Binding a nanobody to an Lrp/AsnC ligand binding domain

A surface that mixes exposed backbone, nonpolar side chains and charges poses an awkward chemical problem: a binder has to cover the greasy parts while compensating the polar groups for the water they lose. The site studied here, on an Lrp/AsnC ligand binding domain-containing protein from Paracoccus, spread that mixture across a helix, a loop and a strand.

Target sequence: MRPVFVQFRCTPGKTYEVADAIYDREVVSELYSTSGEYDLLAKVYVPEDEDVGHYLSERLFDIPGINRTLTTMTFRAF

Starting nanobody sequence: EVQLVESGGGLVQAGGSLRLSCVASGITDEDNLMAWYRQPPGNERDWVATITGENPYYADSVKGRFTVSRDNAKNTLYLQMNSLEPEDTATYYCWDAYNDIWGQGTLVTVSS

In silico complex, binder last:
């Protein structure tokens, strides 16, 4: 399992609905509301043998109310 | 009100190519997360491809053969389908996650 971070920008007024839907998918280890250009930040553990883009798209990117996503890969913990 | 209209479906022989279009009426300038799904005859709707920002993502069954792209100036999402197989036969739908709307679908039939 490797951690990736996904930021979500949501349709105005839909952030809580999107957060509830993300949480209900039971794939995120941590989920936060954030300030700035994006509304939500998720930490997701992805199996080492899975394509990250496919894993996230299949499990998270079918939630209505998502405007944009940014996926940040990680390489090394310090 | 936003509407999505798919076009470009039809009958094609295995190994052939088609390009599907999804034209949005209304606001799509925000780089909305958009996707293509397909529903084979008698089966559930399956995910095909997603685009968020400039980044495309694909189901394993279509990776390397299909390309999703969009032209924001024309409010149009594209799906370029190459090396078509009979298993690609389905009604193809586009979806806009921001507005939670679907197009009417366009039928693709791939004959062997």
């Amino acid at each position: 399992m490797r951690p990736v971070f996904v930021q979500f920008r949501c349709t105005p007024g839909k952030t809580y609905e999107v957060a509830d839907a993300i949480y209900d998918r039971e794939v995120v280890s941590e989920l936060y509301s954030t300030s700035g250009e994006y509304d939500l930040l998720a930490k997701v553990y992805v199996p080492e043998d899975e394509d990250v883009g496919h894993y996230l798209s299949e499990r998270l990117f079918d939630i209505p109310g998502i405007n944009r996503t940014l996926t940040t890969m990680t390489f090394r913990a310090f | 009100e936003v509407q999505l209209v798919e076009s470009g479906g039809g009958l094609v022989q295995a190994g052939g190519s088609l390009r599907l279009s999804c034209v949005a009426s209304g606001i799509t300038d925000e780089d909305n997360l958009m996707a293509w799904y397909r529903q084979p005859p008698g089966n559930e709707r399956d995910w095909v491809a997603t685009i968020t920002g400039e980044n495309p993502y694909y189901a394993d069954s279509v990776k390397g053969r299909f390309t999703v792209s969009r032209d924001n100036a024309k409010n149009t999402l594209y799906l370029q389908m190459n090396s078509l197989e009979p298993e690609d036969t389905a009604t193809y739908y586009c979806w806009d996650a921001y507005n939670d709307i679907w197009g009417q679908g366009t039928l693709v039939t791939v004959s062997s």

All structures and binding effects described here were inferred by computation, and none was observed in an experiment. Numbering runs sequentially along each chain and follows no antibody scheme.

In the starting model, the binder's CDR1 and CDR2 met the target strand around Asn67 to Thr69, CDR3 lay along the preceding loop, and framework Trp47 rested on the helix. Each design was made from the best one so far, called the incumbent.

The first design, p.Tyr98Ile, replaced a CDR3 tyrosine that lay against target Thr11, Pro12 and Asn67 and hydrogen-bonded to Thr11 through its backbone. The change was predicted to hurt binding badly. No reliable pose emerged, perhaps because isoleucine, which branches close to the main chain, disturbed that backbone contact.

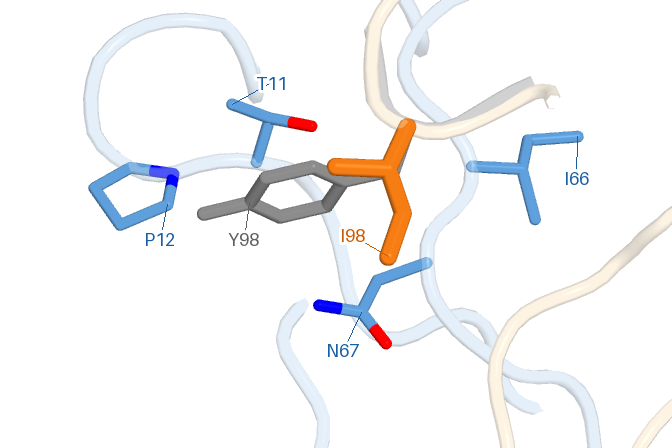
Binder p.Tyr98Ile, with the old side chain gray, the new one orange, and target Thr11, Pro12, Ile66 and Asn67 blue. Dashes in these pictures mark polar contacts in a single prediction; only those that persist from model to model count as bonds in the text.

Next, p.Tyr98Phe removed only the hydroxyl from the same ring beside target Pro12. What it did, in the prediction, was reduce binding sharply. The binder could not be placed with confidence, and the tyrosine's contacts did not explain so large a loss.

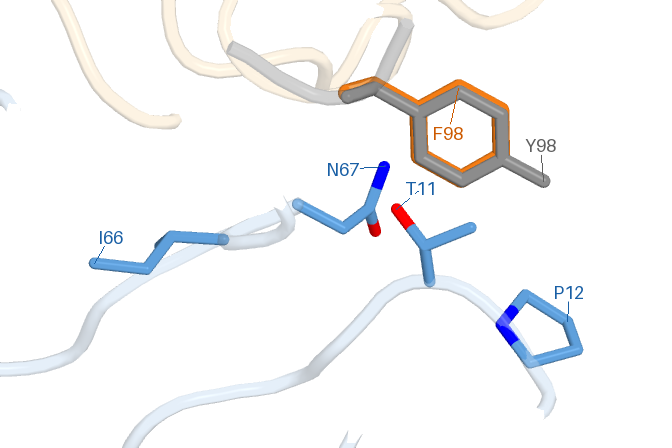
Binder p.Tyr98Phe beside target Thr11, Pro12 and Asn67.

In CDR2, p.Thr50Leu enlarged a residue that only grazed target Ser57. With it in place, predicted binding was weaker than for the incumbent. The pose became uncertain, and there may have been too little room for leucine beside the helix.

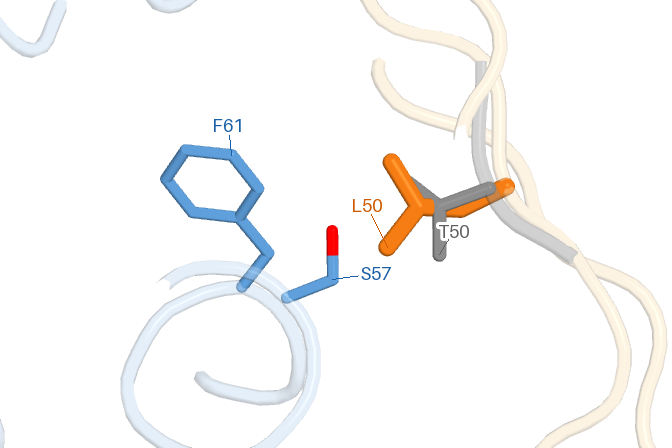
Binder p.Thr50Leu near target Ser57 and Phe61.

The mutation p.Leu33Gln altered a CDR1 leucine that nestled against target Phe61 and Ile66 and paired its backbone with that of Asn67. If it were made, binding would be expected to suffer severely. No dependable complex was modelled, plausibly because a polar amide was a poor partner for this hydrophobic patch.

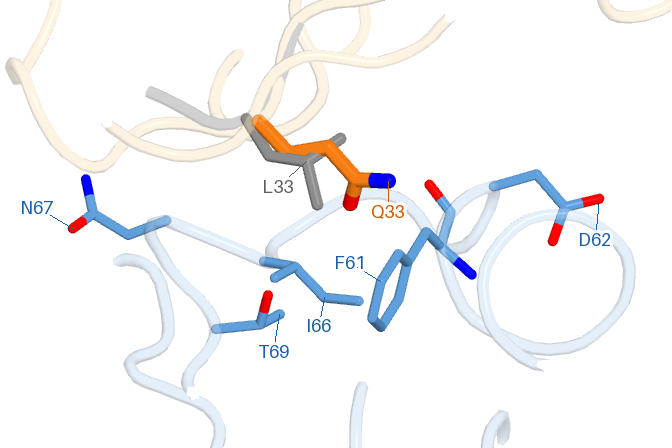
Binder p.Leu33Gln, overlaid on the earlier pose, with target Phe61, Ile66 and Asn67.

Nearby, p.Asp31Tyr replaced the aspartate that formed a salt bridge with target Arg68. The computed outcome was a greatly destabilized complex. Its geometry was unresolved, but the loss of charge pairing, the added bulk or both could have been responsible.

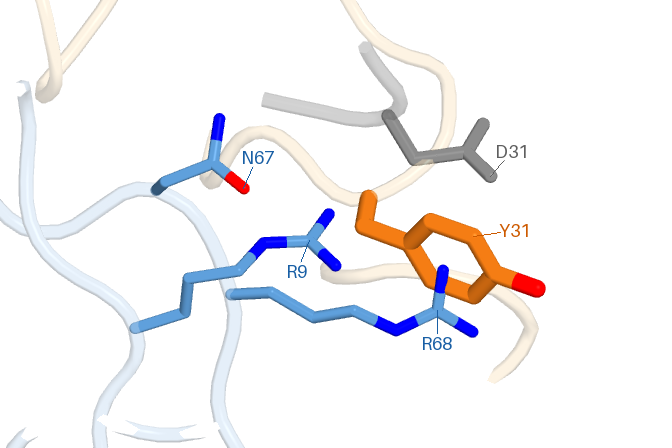
Binder p.Asp31Tyr, overlaid on the earlier pose, with target Arg9, Asn67 and Arg68.

With p.Thr52Glu, the binder exchanged a CDR2 threonine that hydrogen-bonded to both the backbone and the side chain of target Thr69. The change hurt predicted binding greatly. No convincing pose remained, and glutamate was possibly too long to make such close-range bonds.

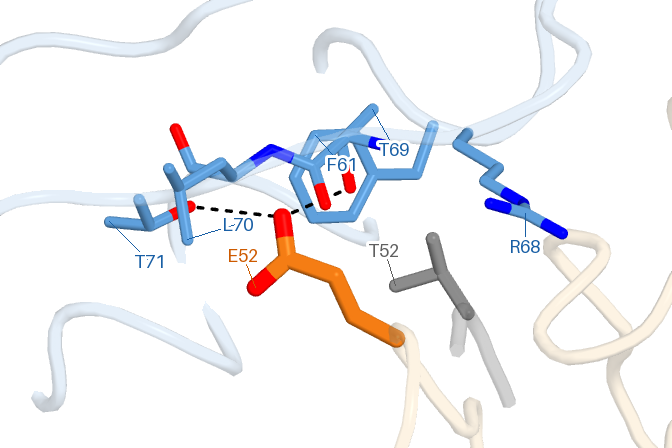
Binder p.Thr52Glu near target Arg68, Thr69 and Thr71.

In CDR3, p.Ala97Ser added a hydroxyl to a residue whose backbone hydrogen-bonded to that of target Gly65. What this did was boost predicted binding, and the design became the incumbent. Serine kept the original bond, pressed against target Ile66, and added hydrogen bonds to the target backbone at Ile63, Gly65 and Ile66. Elsewhere, binder Asp31 gained a salt bridge with target Arg9, and binder Tyr98 paired its backbone with target Ile66. In this setting, the small hydroxyl may have satisfied the loop's exposed peptide groups and helped seat its neighbours.

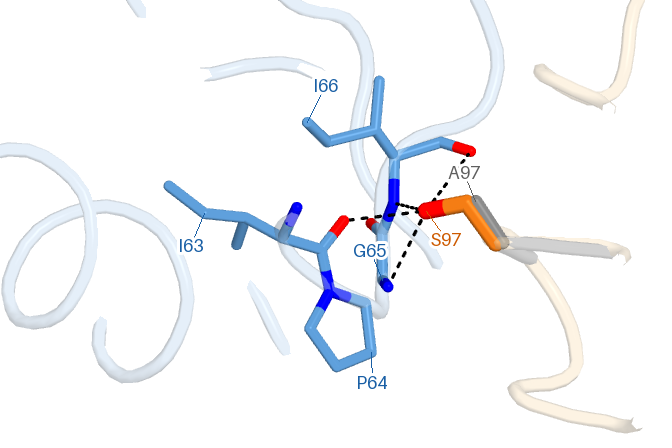
Binder p.Ala97Ser against target Ile63, Pro64, Gly65 and Ile66.

With Ser97 carried forward, p.Leu33Phe put a ring in place of the leucine touching target Phe61 and Ile66. Modelled binding was then far weaker than for the incumbent. No trustworthy pose was found. Since phenylalanine is also hydrophobic, the result suggested that size and shape mattered here too.

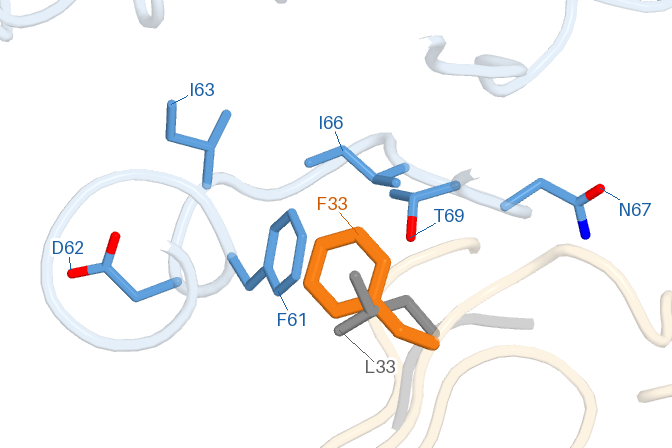
Binder p.Leu33Phe, overlaid on the earlier pose, with target Phe61, Ile63 and Ile66.

The mutation p.Ala59Gln lengthened a CDR2 residue that brushed target His54. If it were made, binding would be expected to stay about the same. Glutamine made equally slight contact with the histidine, probably remaining mostly in solvent, and was not kept.

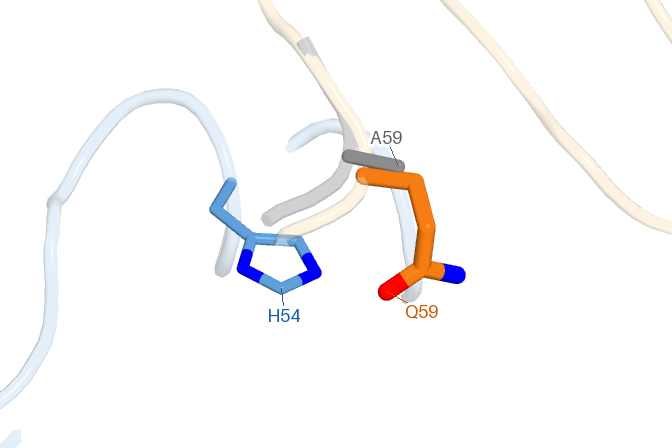
Binder p.Ala59Gln beside target His54.

Then p.Asp100Asn neutralized a CDR3 aspartate that leaned on target Pro64. The predicted outcome was a much less stable complex, with no well-defined pose. Contact with proline did not explain a need for charge, although the carboxylate might have supported the shape of CDR3 itself.

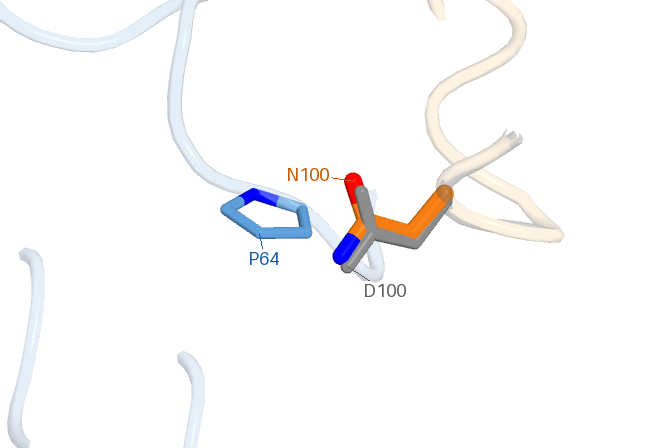
Binder p.Asp100Asn, overlaid on the earlier pose, with target Pro64.

The pair p.Leu33Phe + p.Tyr98Met changed both the leucine on target Phe61 and Ile66 and the tyrosine on target Thr11, Pro12 and Asn67. The double change was predicted to hurt binding severely, and neither new side chain could be located reliably. Phe33 had been damaging alone and may have sufficed, so the effect of methionine remained unknown.

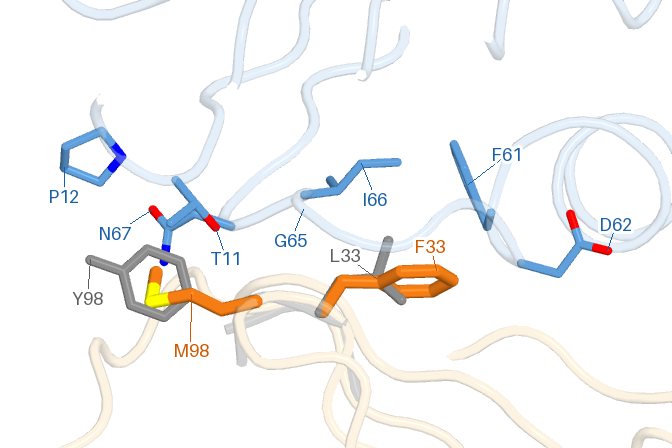
Binder p.Leu33Phe + p.Tyr98Met, overlaid on the earlier pose, with target Thr11, Pro12, Phe61 and Ile66.

The design p.Tyr98Ala removed the ring lying on target Thr11, Pro12 and Asn67. What it did was boost computed binding, and Ala98 joined Ser97 in the incumbent. Alanine retained the backbone hydrogen bonds to target Thr11 and Ile66 and still touched Asn67. However, binder Asp31 lost its bridge to target Arg9 and its packing against Arg68, and binder Asn32 lost a hydrogen bond to target Asn67. The contacts alone therefore did not explain the gain. Possibly the backbone did the useful work at position 98, and a methyl group let it settle easily.

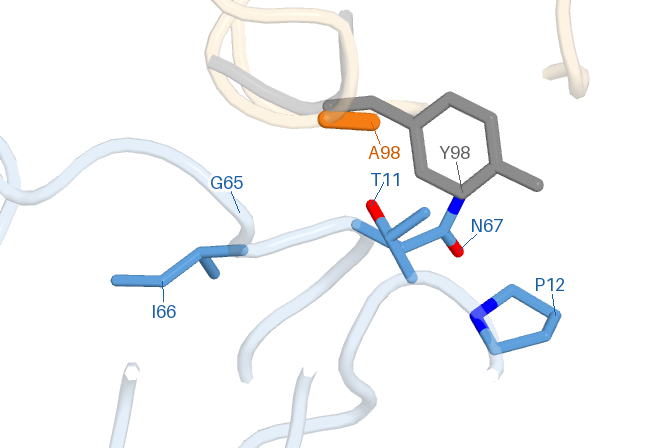
Binder p.Tyr98Ala beside target Thr11, Pro12, Ile66 and Asn67.

Back in CDR2, p.Thr52Asp replaced the threonine bonded to target Thr69. With it in place, predicted binding was about the same as for the incumbent, so Thr52 stayed. Aspartate preserved the hydrogen bonds, packed against target Thr69 and formed a salt bridge with Arg68, while binder Tyr57 gained contact with target Ser57. Losses elsewhere may have cancelled these gains: binder Asp29, Leu33 and Lys63 gave up their respective interactions with target Asn67, Ile66 and Asp51. The contrast with glutamate suggested that length mattered more than charge.

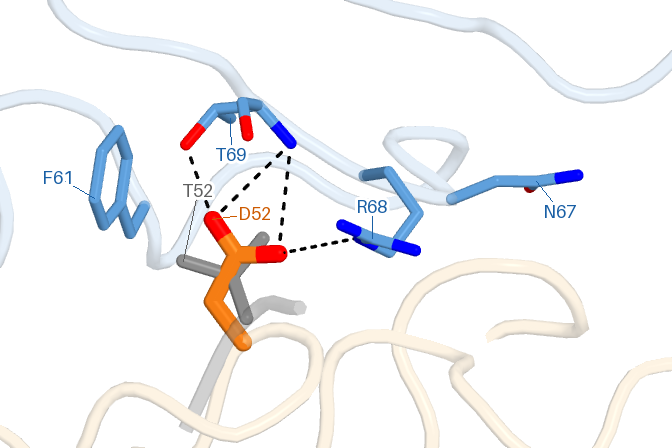
Binder p.Thr52Asp near target Asn67, Arg68 and Thr69.

The mutation p.Asp100Asn was then repeated with Ala98 present, again altering the residue against target Pro64. If it were made here, binding would be expected to be badly compromised. The pose was again indeterminate, strengthening the inference that an amide could not stand in for this carboxylate.

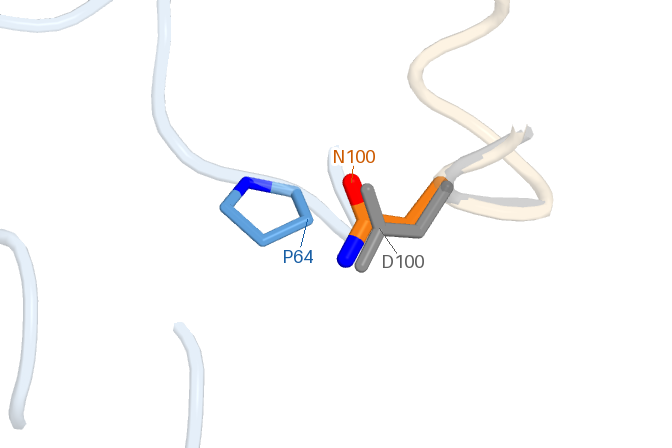
Binder p.Asp100Asn and target Pro64, with the variant superimposed on the earlier pose.

Next, p.Ser97His exchanged the serine bonded to the target backbone at Ile63, Gly65 and Ile66. The modelled outcome was a strongly destabilized complex. No credible arrangement emerged, probably because an imidazole ring could not fit where alanine and serine had.

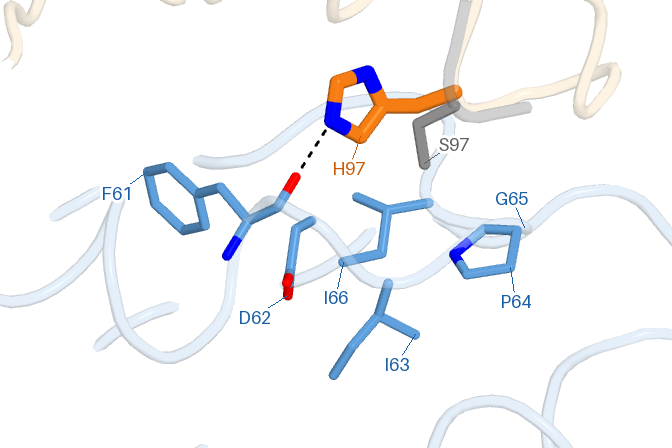
Binder p.Ser97His against the target stretch from Phe61 to Ile66.

In CDR1, p.Asp31Glu + p.Leu33Gly lengthened the acid paired with target Arg68 and removed the side chain on target Phe61 and Ile66. The change hurt predicted binding greatly and left the pose in doubt. Glycine would have uncovered the hydrophobic patch and loosened the backbone, but the two mutations' effects could not be separated.

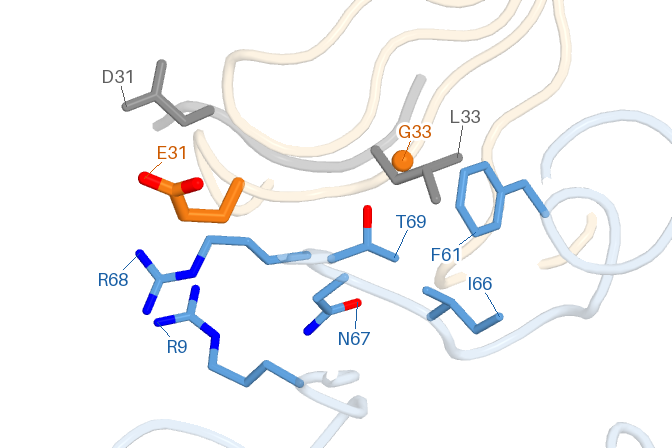
Binder p.Asp31Glu + p.Leu33Gly near target Arg9, Phe61, Ile66 and Arg68.

The design p.Tyr57His altered a CDR2 ring that by then covered target Gly53 and Phe61. With histidine in place, computed binding was far weaker than for the incumbent. Its contacts could not be assigned, but a smaller, more polar ring may have covered that surface poorly.

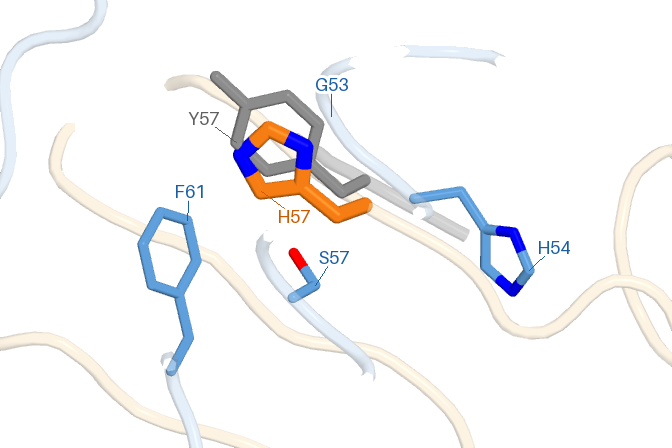
Binder p.Tyr57His beside target Gly53, His54, Ser57 and Phe61.

The pair p.Asp29Ile + p.Asn32Leu replaced two polar CDR1 residues, of which the aspartate hydrogen-bonded to target Asn67 and the asparagine scarcely reached it. If both mutations were made, binding would be expected to improve, and both entered the incumbent. Ile29 made no lasting contact with the target, Leu32 settled against target Asn67, and binder Asp31 regained its packing on target Arg68. Closer packing may have outweighed the lost hydrogen bond, though neither mutation could be credited alone.

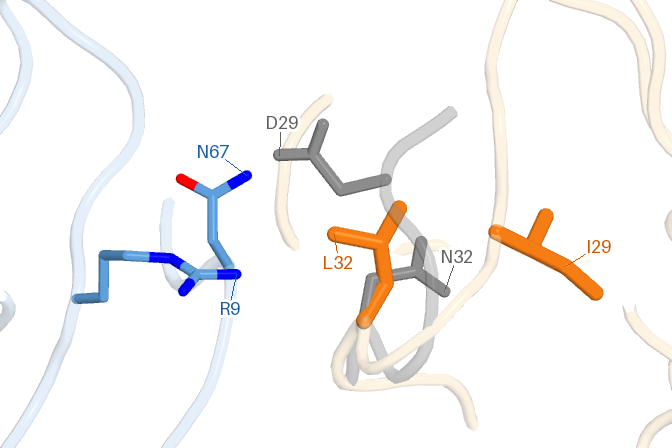
Binder p.Asp29Ile + p.Asn32Leu near target Arg9 and Asn67.

The reversion p.Ser97Ala removed the hydroxyl that bonded to the target backbone at Ile63, Gly65 and Ile66. If it were made, predicted binding would be essentially untouched, so Ser97 was retained. Alanine kept only the backbone pairing with target Gly65. Serine's earlier advantage thus seemed to depend on context, and the intervening mutations may have made its extra bonds dispensable.

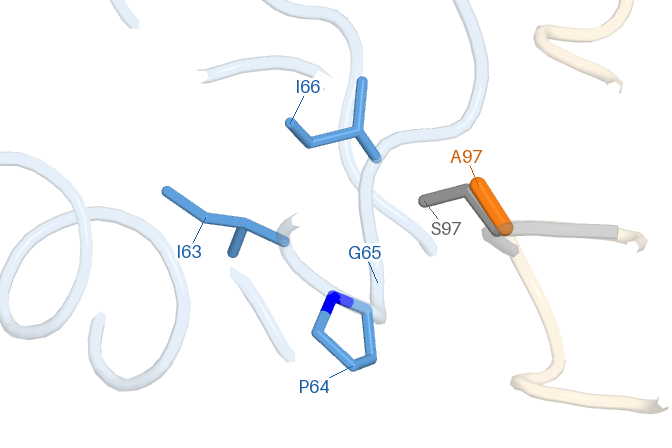
Binder p.Ser97Ala against target Ile63, Pro64, Gly65 and Ile66.

The best design overall was p.Asp29Ile + p.Asn32Leu + p.Ala97Ser + p.Tyr98Ala. It was predicted to bind far better than the starting nanobody, and its interface was modelled with confidence.

Final sequence: EVQLVESGGGLVQAGGSLRLSCVASGITIEDLLMAWYRQPPGNERDWVATITGENPYYADSVKGRFTVSRDNAKNTLYLQMNSLEPEDTATYYCWDSANDIWGQGTLVTVSS

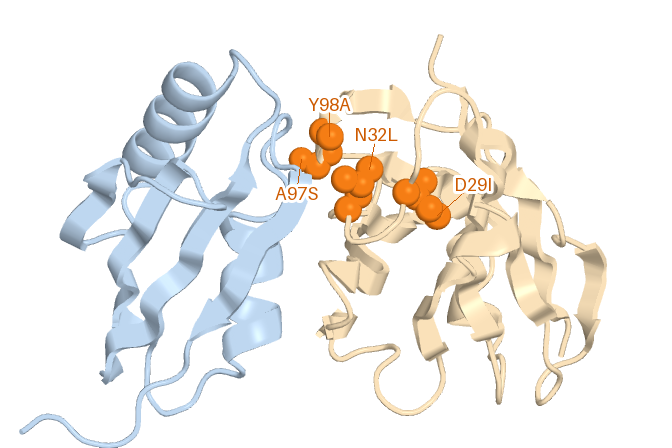
The whole final complex, with the target pale blue, the binder pale orange, and side chains that differ from the start as orange spheres.

Taken together, the predictions favored a binder whose CDR3 approached the target loop backbone to backbone, with serine or alanine at position 97 and alanine at 98. They favored leucine at binder position 33 against target Phe61 and Ile66, tyrosine at 57 over target Gly53 and Phe61, and a short polar residue, threonine or aspartate, at 52 beside target Thr69. Aspartate was preferred at binder positions 31 and 100, and Ile29 and Leu32 were favored as a pair. Binder Trp47 on the helix, Trp95 on the loop and Lys63 opposite target Asp51 also carried the modelled interface, but were never varied.

The choices to avoid in the binder, according to the same predictions, were glutamine or phenylalanine at 33, isoleucine or phenylalanine at 98, histidine at 57, asparagine at 100, and the larger side chains tried at 31, 50, 52 and 97. In the models, this site rewarded side chains sized to keep the backbone hydrogen bonds within reach and the hydrophobic patch covered.